# Mutational analysis of a minibinder against an HTH luxR-type domain-containing protein

The target was an HTH luxR-type domain-containing protein from Eggerthellaceae.

Target sequence: MCGGGFARNAVDEAAAAYGLTPRERDVLALLLQGRDGMAIHRLLGISYNTVKTHLKHIYGKCGVASRQQLVSLVHGDSGLLSA

Starting binder sequence: SMSIVEEIKRRALEVFRENIGRLRSREDVERVYREIERIAREILRERPYSRRDREEAFEIAKIFKSELSGYLWNRGRITPEEAIRDLEEMLGLP

The two are predicted to dock like this:
Amino acid sequence: MCGGGFARNAVDEAAAAYGLTPRERDVLALLLQGRDGMAIHRLLGISYNTVKTHLKHIYGKCGVASRQQLVSLVHGDSGLLSA
Amino acid sequence: SMSIVEEIKRRALEVFRENIGRLRSREDVERVYREIERIAREILRERPYSRRDREEAFEIAKIFKSELSGYLWNRGRITPEEAIRDLEEMLGLP
């Protein structure tokens, strides 16, 4: 089962669980839709360096090192969001 | 098999890898940037592309220029490997 992106609840739950800012939540949503940093830069109208900073902060807050790890974490592979 | 934009990203990253360890000056940044831009233009000449593909090709080159400049400014505080990984993540490369 899939849609054009990930469920809004998963993004909101991860943002609350890991203390993401509203902008970091927006970036997370686009990452989970499969968008890369270039697309995020265009879609949110923020600079390339700002996107890079948001990605590093999201990864740090979530304790992951890659987009694949982040996607796995948010969809509950670790069980963090299920409780 | 590979999209034109993905090919440009990968070729630009190869050039970045080859040069980042020898980057010493703004003149070096400009030289490497011009090489990346030249490669992008060559690929665009050889393959069909949309207006969006062309726009992305030039955006890629500018992102690499920004990363080259940032690395030069921060040498000694970030490693070439860190700069490469940042580009791979931003560009959506494995």
């Amino acid at each position: 089962m899939c849609g054009g992106g990930f469920a809004r609840n998963a993004v909101d739950e991860a943002a609350a669980a890991y203390g993401l800012t509203p902008r970091e939540r927006d970036v997370l949503a686009l990452l989970l839709q499969g968008r890369d940093g270039m697309a995020i830069h265009r879609l949110l109208g923020i600079s390339y360096n700002t996107v890079k900073t948001h990605l590093k902060h999201i990864y740090g807050k979530c304790g992951v090192a890659s987009r694949q790890q982040l996607v796995s974490l948010v969809h509950g592979d670790s069980g963090l969001l299920s409780a | 098999s590979m999209s034109i934009v993905e090919e440009i990203k990968r070729r630009a990253l190869e050039v970045f890898r080859e040069n980042i360890g020898r980057l010493r000056s703004r003149e070096d940044v400009e030289r490497v940037y011009r090489e990346i831009e030249r490669i992008a233009r060559e690929i665009l000449r050889e393959r069909p592309y949309s207006r969006r593909d062309r726009e992305e090709a030039f955006e890629i080159a500018k992102i690499f220029k920004s990363e080259l400049s940032g690395y030069l400014w921060n040498r000694g505080r970030i490693t070439p490997e860190e700069a490469i990984r940042d580009l791979e993540e931003m560009l959506g490369l494995p």

All structures and binding effects described here were predicted by computation, not measured in a laboratory.

## Glu59→Arg

The binder with Glu59→Arg was predicted to bind more weakly than its parent, the best design so far and here the starting sequence. Glu59, in binder helix 3, had packed against target Met38 and Arg42 and formed a salt bridge with the latter. The variant could not be placed confidently, plausibly because reversing the charge turned attraction into repulsion.

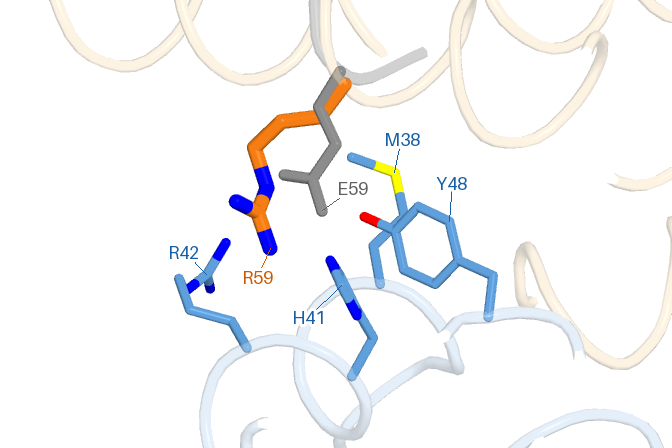
Glu59→Arg near target Met38, His41, Arg42 and Tyr48, with the old side chain gray, the new one orange and target residues blue. Dashes in these pictures mark polar contacts in a single prediction; a bond that most other predictions lack is treated as absent in the text.

## Lys9→Arg

The Lys9→Arg complex was modelled as less tightly bound than the parent complex. Lys9, in binder helix 1, had formed a salt bridge with Asp36 in a target loop. Arginine kept the positive charge but gave no reliable binding arrangement, a result the contacts did not explain.

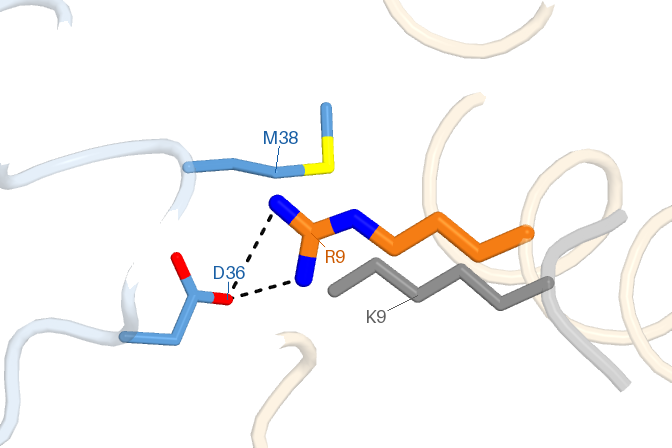
Lys9→Arg beside target Asp36 and Met38.

## Ile63→His

Introduced into the parent, Ile63→His loosened predicted binding. Ile63, in helix 3, had rested against target Met38 and Tyr48. The variant's position on the target was uncertain, and a polar imidazole probably suited these largely nonpolar neighbours less well than a branched hydrocarbon.

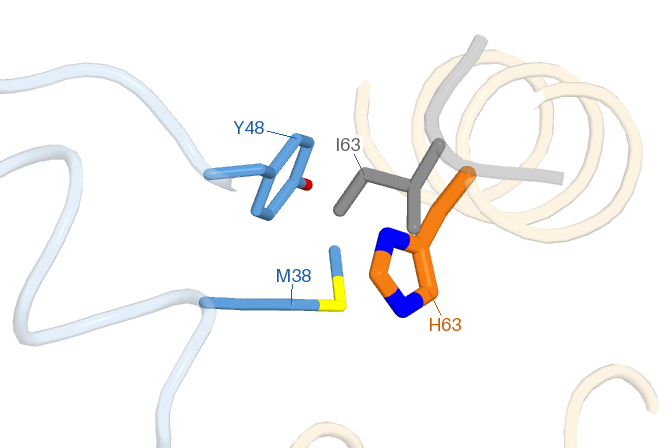
Ile63→His with target Met38 and Tyr48.

## Glu56→Asn

The Glu56→Asn variant was expected to bind about as well as the parent, which was retained. In helix 3, asparagine preserved the packing on target Met38 but gave up the salt bridge to Arg42, and binder Glu59 stopped packing on that arginine. The bridge from position 56 therefore appeared dispensable.

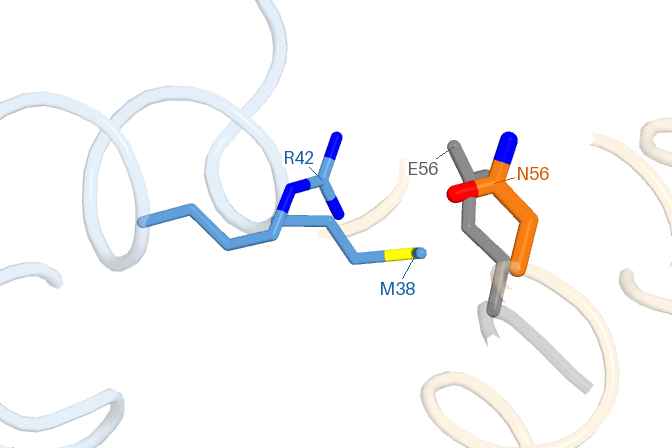
Glu56→Asn next to target Met38 and Arg42.

## Leu87→Met

With Leu87→Met, binding was expected to stay level, and the parent was again kept. Leu87, in helix 4, had only grazed target Tyr48, and methionine made no consistent target contact. Binder Glu67 also ceased to pack on Tyr48, apparently at little cost.

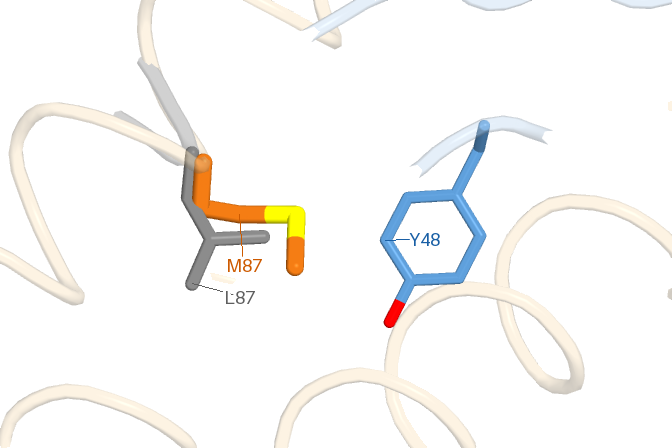
Leu87→Met and target Tyr48.

## Met90→Gln

The binder carrying Met90→Gln was a weaker predicted binder than the parent. Met90, in helix 4, had packed among target Gly37, Tyr48, Val51 and Lys52, with backbone-to-backbone hydrogen bonds to Gly37 and Met38. No dependable complex emerged with glutamine. Although similar in length to methionine, it ends in a polar amide that probably suited this mostly hydrophobic pocket poorly.

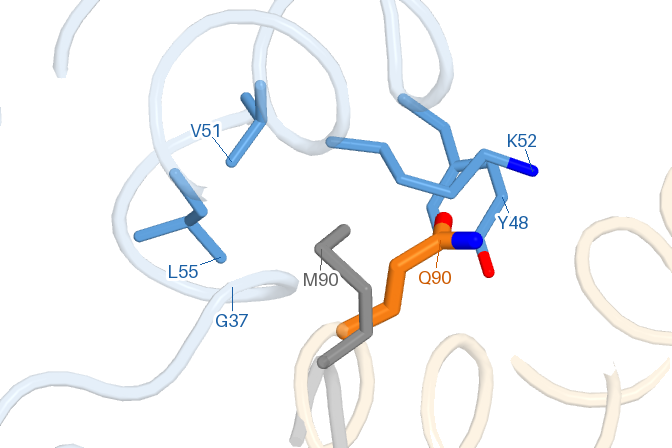
Met90→Gln, overlaid on the parent's pose, among target Gly37, Tyr48, Val51, Lys52 and Leu55.

## Glu89→Gln

The Glu89→Gln complex was computed to be more tightly bound, and this variant became the parent. In helix 4, Glu89 had hydrogen-bonded to target Tyr59, whereas glutamine packed against it. Elsewhere, binder Glu59 lost its packing on target Arg42, and binder Glu67 lost its hydrogen bond and packing with target Tyr48. These changes did not readily explain the gain, although a neutral amide may be easier to bury beside a ring than a carboxylate.

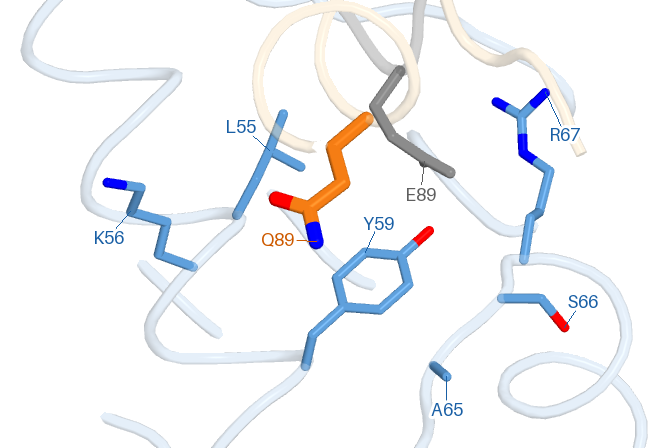
Glu89→Gln near target Leu55, Lys56, Tyr59 and Arg67.

## Glu59→Tyr and Gln89→Trp

Introduced together, Glu59→Tyr and Gln89→Trp loosened modelled binding. In the parent, Glu59 had packed on target Met38, bridged to Arg42 and hydrogen-bonded to Tyr48; the new tyrosine merely packed on Tyr48. Trp89 left target Tyr59 for Leu31, Arg35, Asp36, Gly37, Ile40, Leu55 and Arg67, and hydrogen-bonded to the backbone of Arg35 and Gly37.

The binder shifted, gaining a backbone hydrogen bond from its Met90 to target Met38. However, its Lys9 lost the bridge to target Asp36, and its Ile60 and Asp86 stopped packing on target Met38 and Lys52, respectively. The tryptophan's broad contacts apparently did not offset these losses, though neither mutation could be blamed alone.

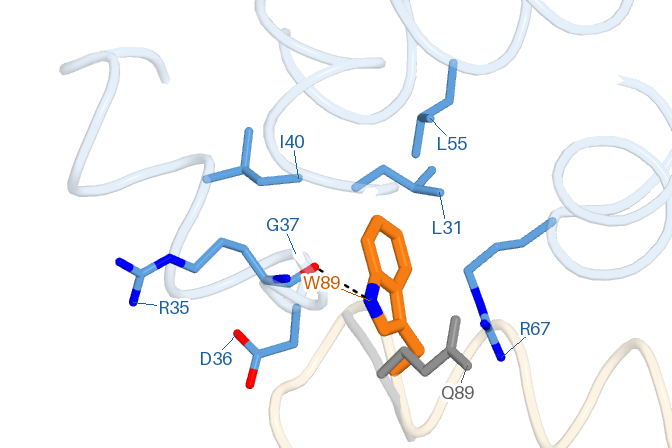
Gln89→Trp, with the old binder overlaid on the new pose, among target Leu31, Arg35, Asp36, Gly37, Ile40, Leu55 and Arg67.

## Glu67→Gln

The Glu67→Gln variant was predicted to bind far less avidly than the parent. Glu67, in helix 3, had formed a salt bridge with target Lys52, and without it the binder had no well-defined placement. Because glutamine is nearly the same shape, the missing negative charge was the likely cause.

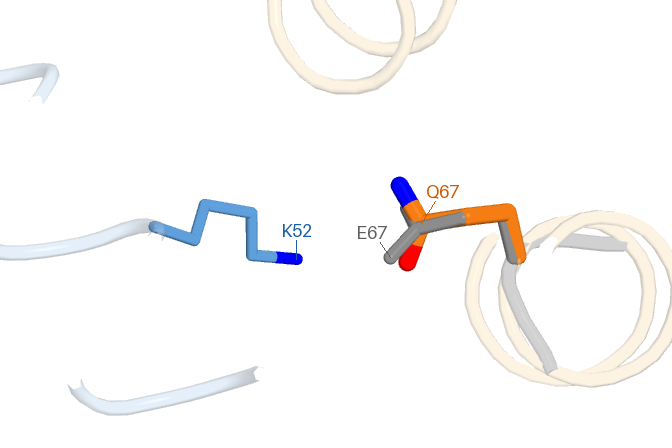
Glu67→Gln, superimposed on the parent's pose, beside target Lys52.

## Met90→His

With Met90→His, binding was expected to fall sharply relative to the parent. Met90 had occupied the pocket formed by target Gly37, Tyr48, Val51 and Lys52, with a backbone hydrogen bond to Gly37. Histidine yielded no trustworthy complex. Together with the glutamine result, this suggested that the pocket disfavored polar groups.

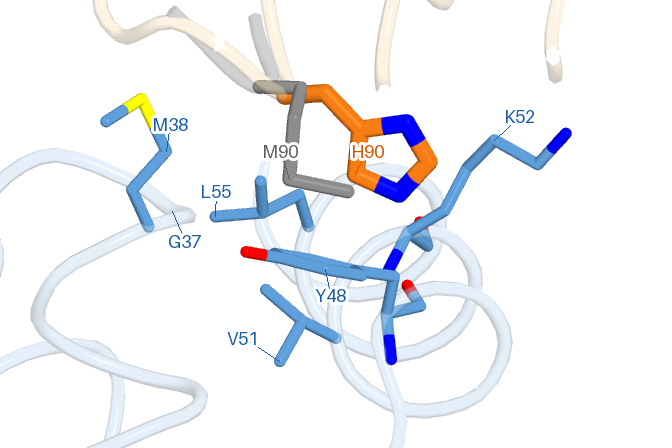
Met90→His, overlaid on the parent's pose, among target Gly37, Met38, Tyr48, Val51, Lys52 and Leu55.

## Leu91→Trp

The binder with Leu91→Trp was modelled as weaker than the parent. Leu91, in helix 4, had only brushed target Asp36 and Met38, whereas tryptophan packed on Met38. The added contact did not account for the decline, though the bulky indole may have been difficult to accommodate.

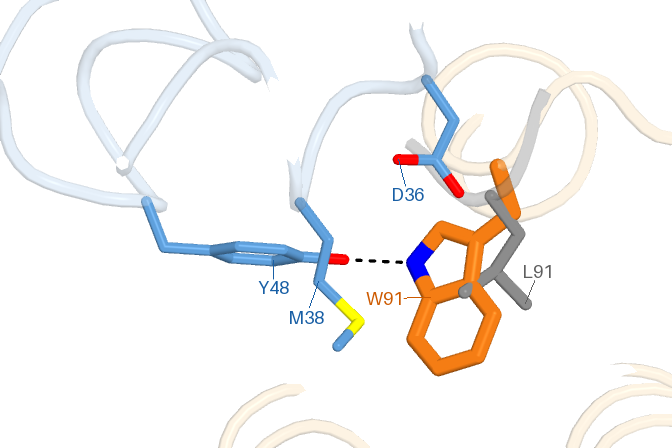
Leu91→Trp near target Asp36, Met38 and Tyr48.

## Glu67→Tyr

The Glu67→Tyr complex was predicted to be much less tightly bound than the parent complex. A neutral phenol could not reproduce the glutamate's salt bridge to target Lys52, and the arrangement of the two proteins became uncertain. This again pointed to a need for negative charge at binder position 67.

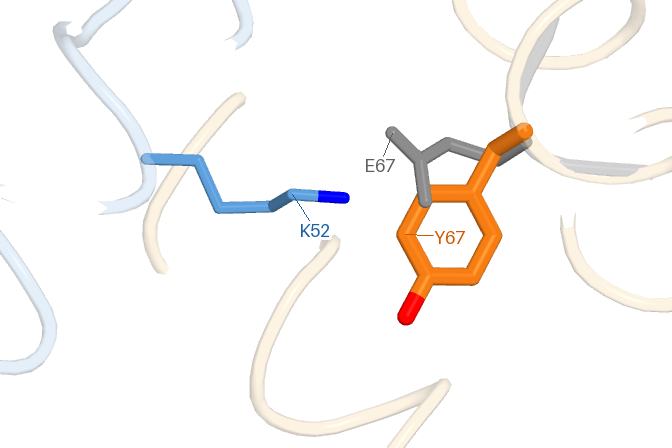
Glu67→Tyr, superimposed on the parent's pose, with target Lys52.

## Met90→Trp

Placed in the parent, Met90→Trp greatly loosened computed binding. Methionine had fitted among target Gly37, Tyr48, Val51 and Lys52, but the tryptophan variant could not be positioned reliably. Its fused rings, though largely hydrophobic, may have been too large for the pocket.

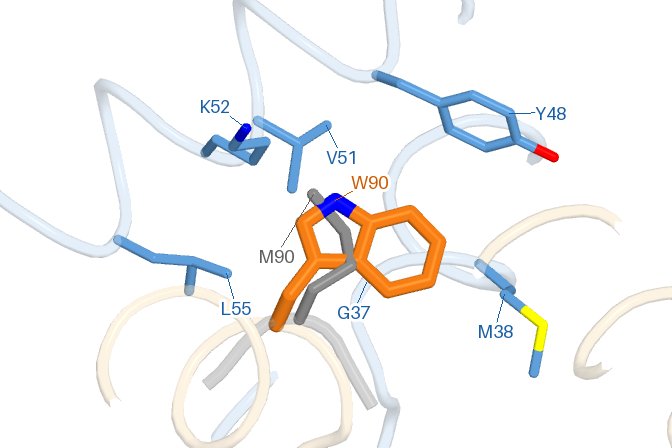
Met90→Trp among target Gly37, Met38, Tyr48, Val51, Lys52 and Leu55.

## Leu91→Tyr

The Leu91→Tyr variant was expected to bind far less avidly than the parent. Tyrosine packed on target Met38, which leucine had only skimmed, while binder Glu56 and Ile60 both lost their packing on that residue. The ring may have gained its contact at the expense of helix 3.

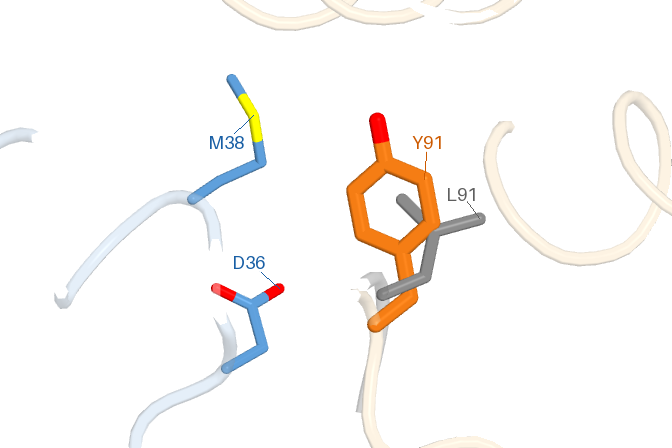
Leu91→Tyr beside target Asp36 and Met38.

## Glu59→Val

With Glu59→Val, predicted binding dropped steeply relative to the parent. Short, nonpolar valine could supply neither the glutamate's salt bridge to target Arg42 nor its hydrogen bond to Tyr48, and no clear binding mode was found. Every variant that removed this carboxylate had fared worse, suggesting that it helped anchor helix 3.

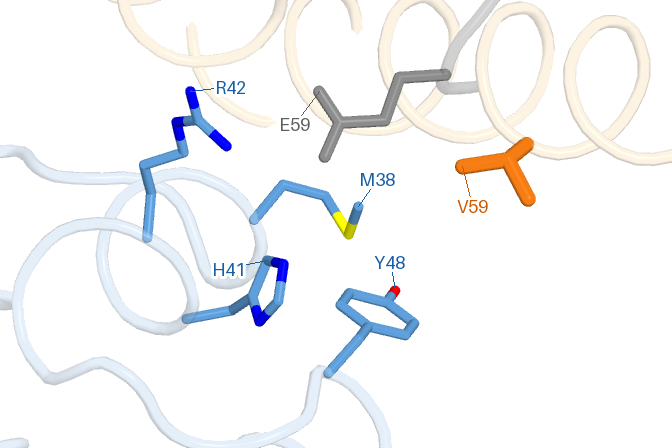
Glu59→Val near target Met38, His41, Arg42 and Tyr48.

## Met90→Phe

The binder with Met90→Phe was a stronger predicted binder and became the parent. Phenylalanine kept the backbone hydrogen bond to target Gly37 and the packing on Gly37, Tyr48, Val51 and Lys52, and also reached Met38 and Leu55. The ring probably filled the pocket more completely, without the polarity of glutamine or histidine or the bulk of tryptophan. The gain came even though binder Glu56 now lay near the like-charged target Asp36.

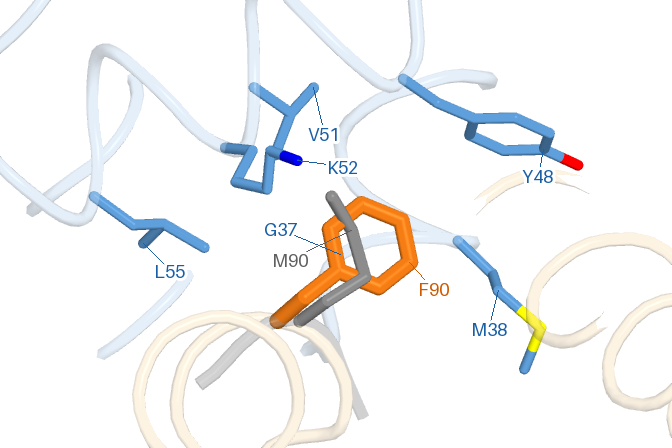
Met90→Phe among target Gly37, Met38, Tyr48, Val51, Lys52 and Leu55.

## Leu91→Val

The Leu91→Val complex was modelled as far less tightly bound than that of the Phe90 parent, and its geometry was uncertain. Leu91 had made only marginal contact with target Asp36, so the interface contacts did not explain the loss. Since larger and smaller replacements were both disfavored, leucine may have supported the binder's own packing at the end of helix 4.

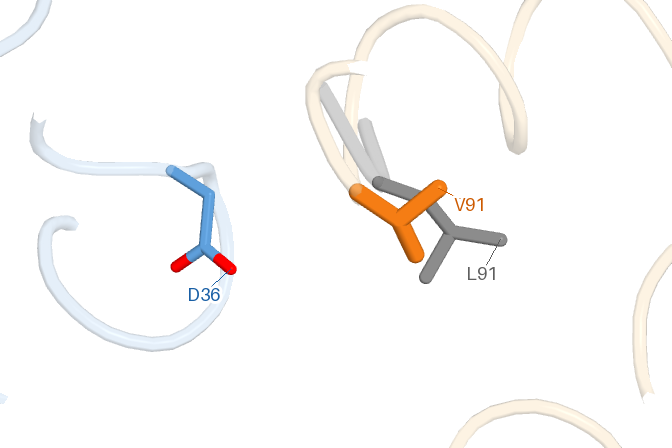
Leu91→Val and target Asp36.

## Asp86→Glu and Gly92→Tyr

Introduced together, Asp86→Glu and Gly92→Tyr greatly tightened predicted binding, and both were kept. In helix 4, Asp86 had formed a salt bridge with target Lys56, whereas glutamate only lightly touched Lys52 and Lys56. Gly92, in the binder's terminal loop, had offered just a backbone hydrogen bond to target Arg67.

Tyrosine preserved that bond, packed on target Leu31, Gly34, Asp36 and Arg67, and hydrogen-bonded to the Leu31 backbone. A ring tipped with a hydroxyl seemed well suited to this mix of nonpolar surface and exposed backbone, but neither mutation was tested alone, so the credit could not be divided.

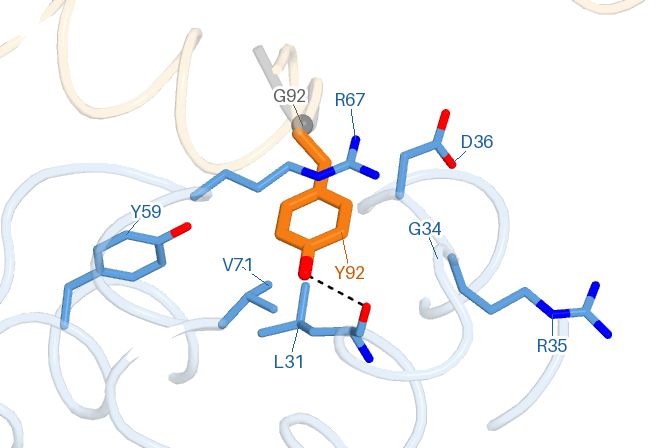
Gly92→Tyr near target Leu31, Gly34, Arg35, Asp36, Tyr59, Arg67 and Val71.

## The design with Asp86→Glu, Glu89→Gln, Met90→Phe and Gly92→Tyr

The best design overall carried these four mutations. It was predicted to bind far better than the starting binder, with a confidently modelled interface.

Final binder sequence: SMSIVEEIKRRALEVFRENIGRLRSREDVERVYREIERIAREILRERPYSRRDREEAFEIAKIFKSELSGYLWNRGRITPEEAIRELEQFLYLP

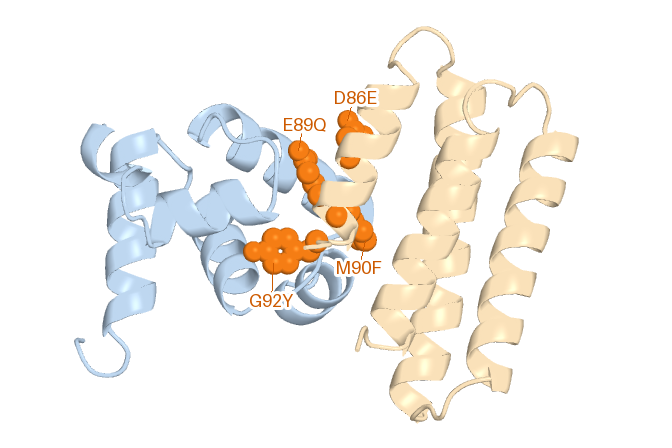
The whole final complex, with the target pale blue, the binder pale orange and side chains that differ from the start as orange spheres.

The predictions favored a hydrophobic centre flanked by complementary charges. Phenylalanine was preferred at binder position 90, in the pocket lined by target Gly37, Met38, Tyr48, Val51, Lys52 and Leu55. Binder Ile60 packed on target Met38, and Ile63 on Met38 and Tyr48. Around this centre, the models favored binder Glu59 facing target Arg42 and Tyr48, Glu67 facing target Lys52, and Lys9 facing target Asp36. They also favored neutral glutamine at binder position 89, against target Tyr59, and, in combination with Glu86, tyrosine at position 92, against target Leu31 and Arg67.

The predictions argued against removing the acids at binder positions 59 and 67, putting histidine at 63, or placing polar or oversized side chains at 90. They also disfavored arginine at position 9 and each replacement tried for Leu91. Positions 56 and 87 tolerated asparagine and methionine, respectively. Added bulk was best avoided where it came at the cost of existing contacts.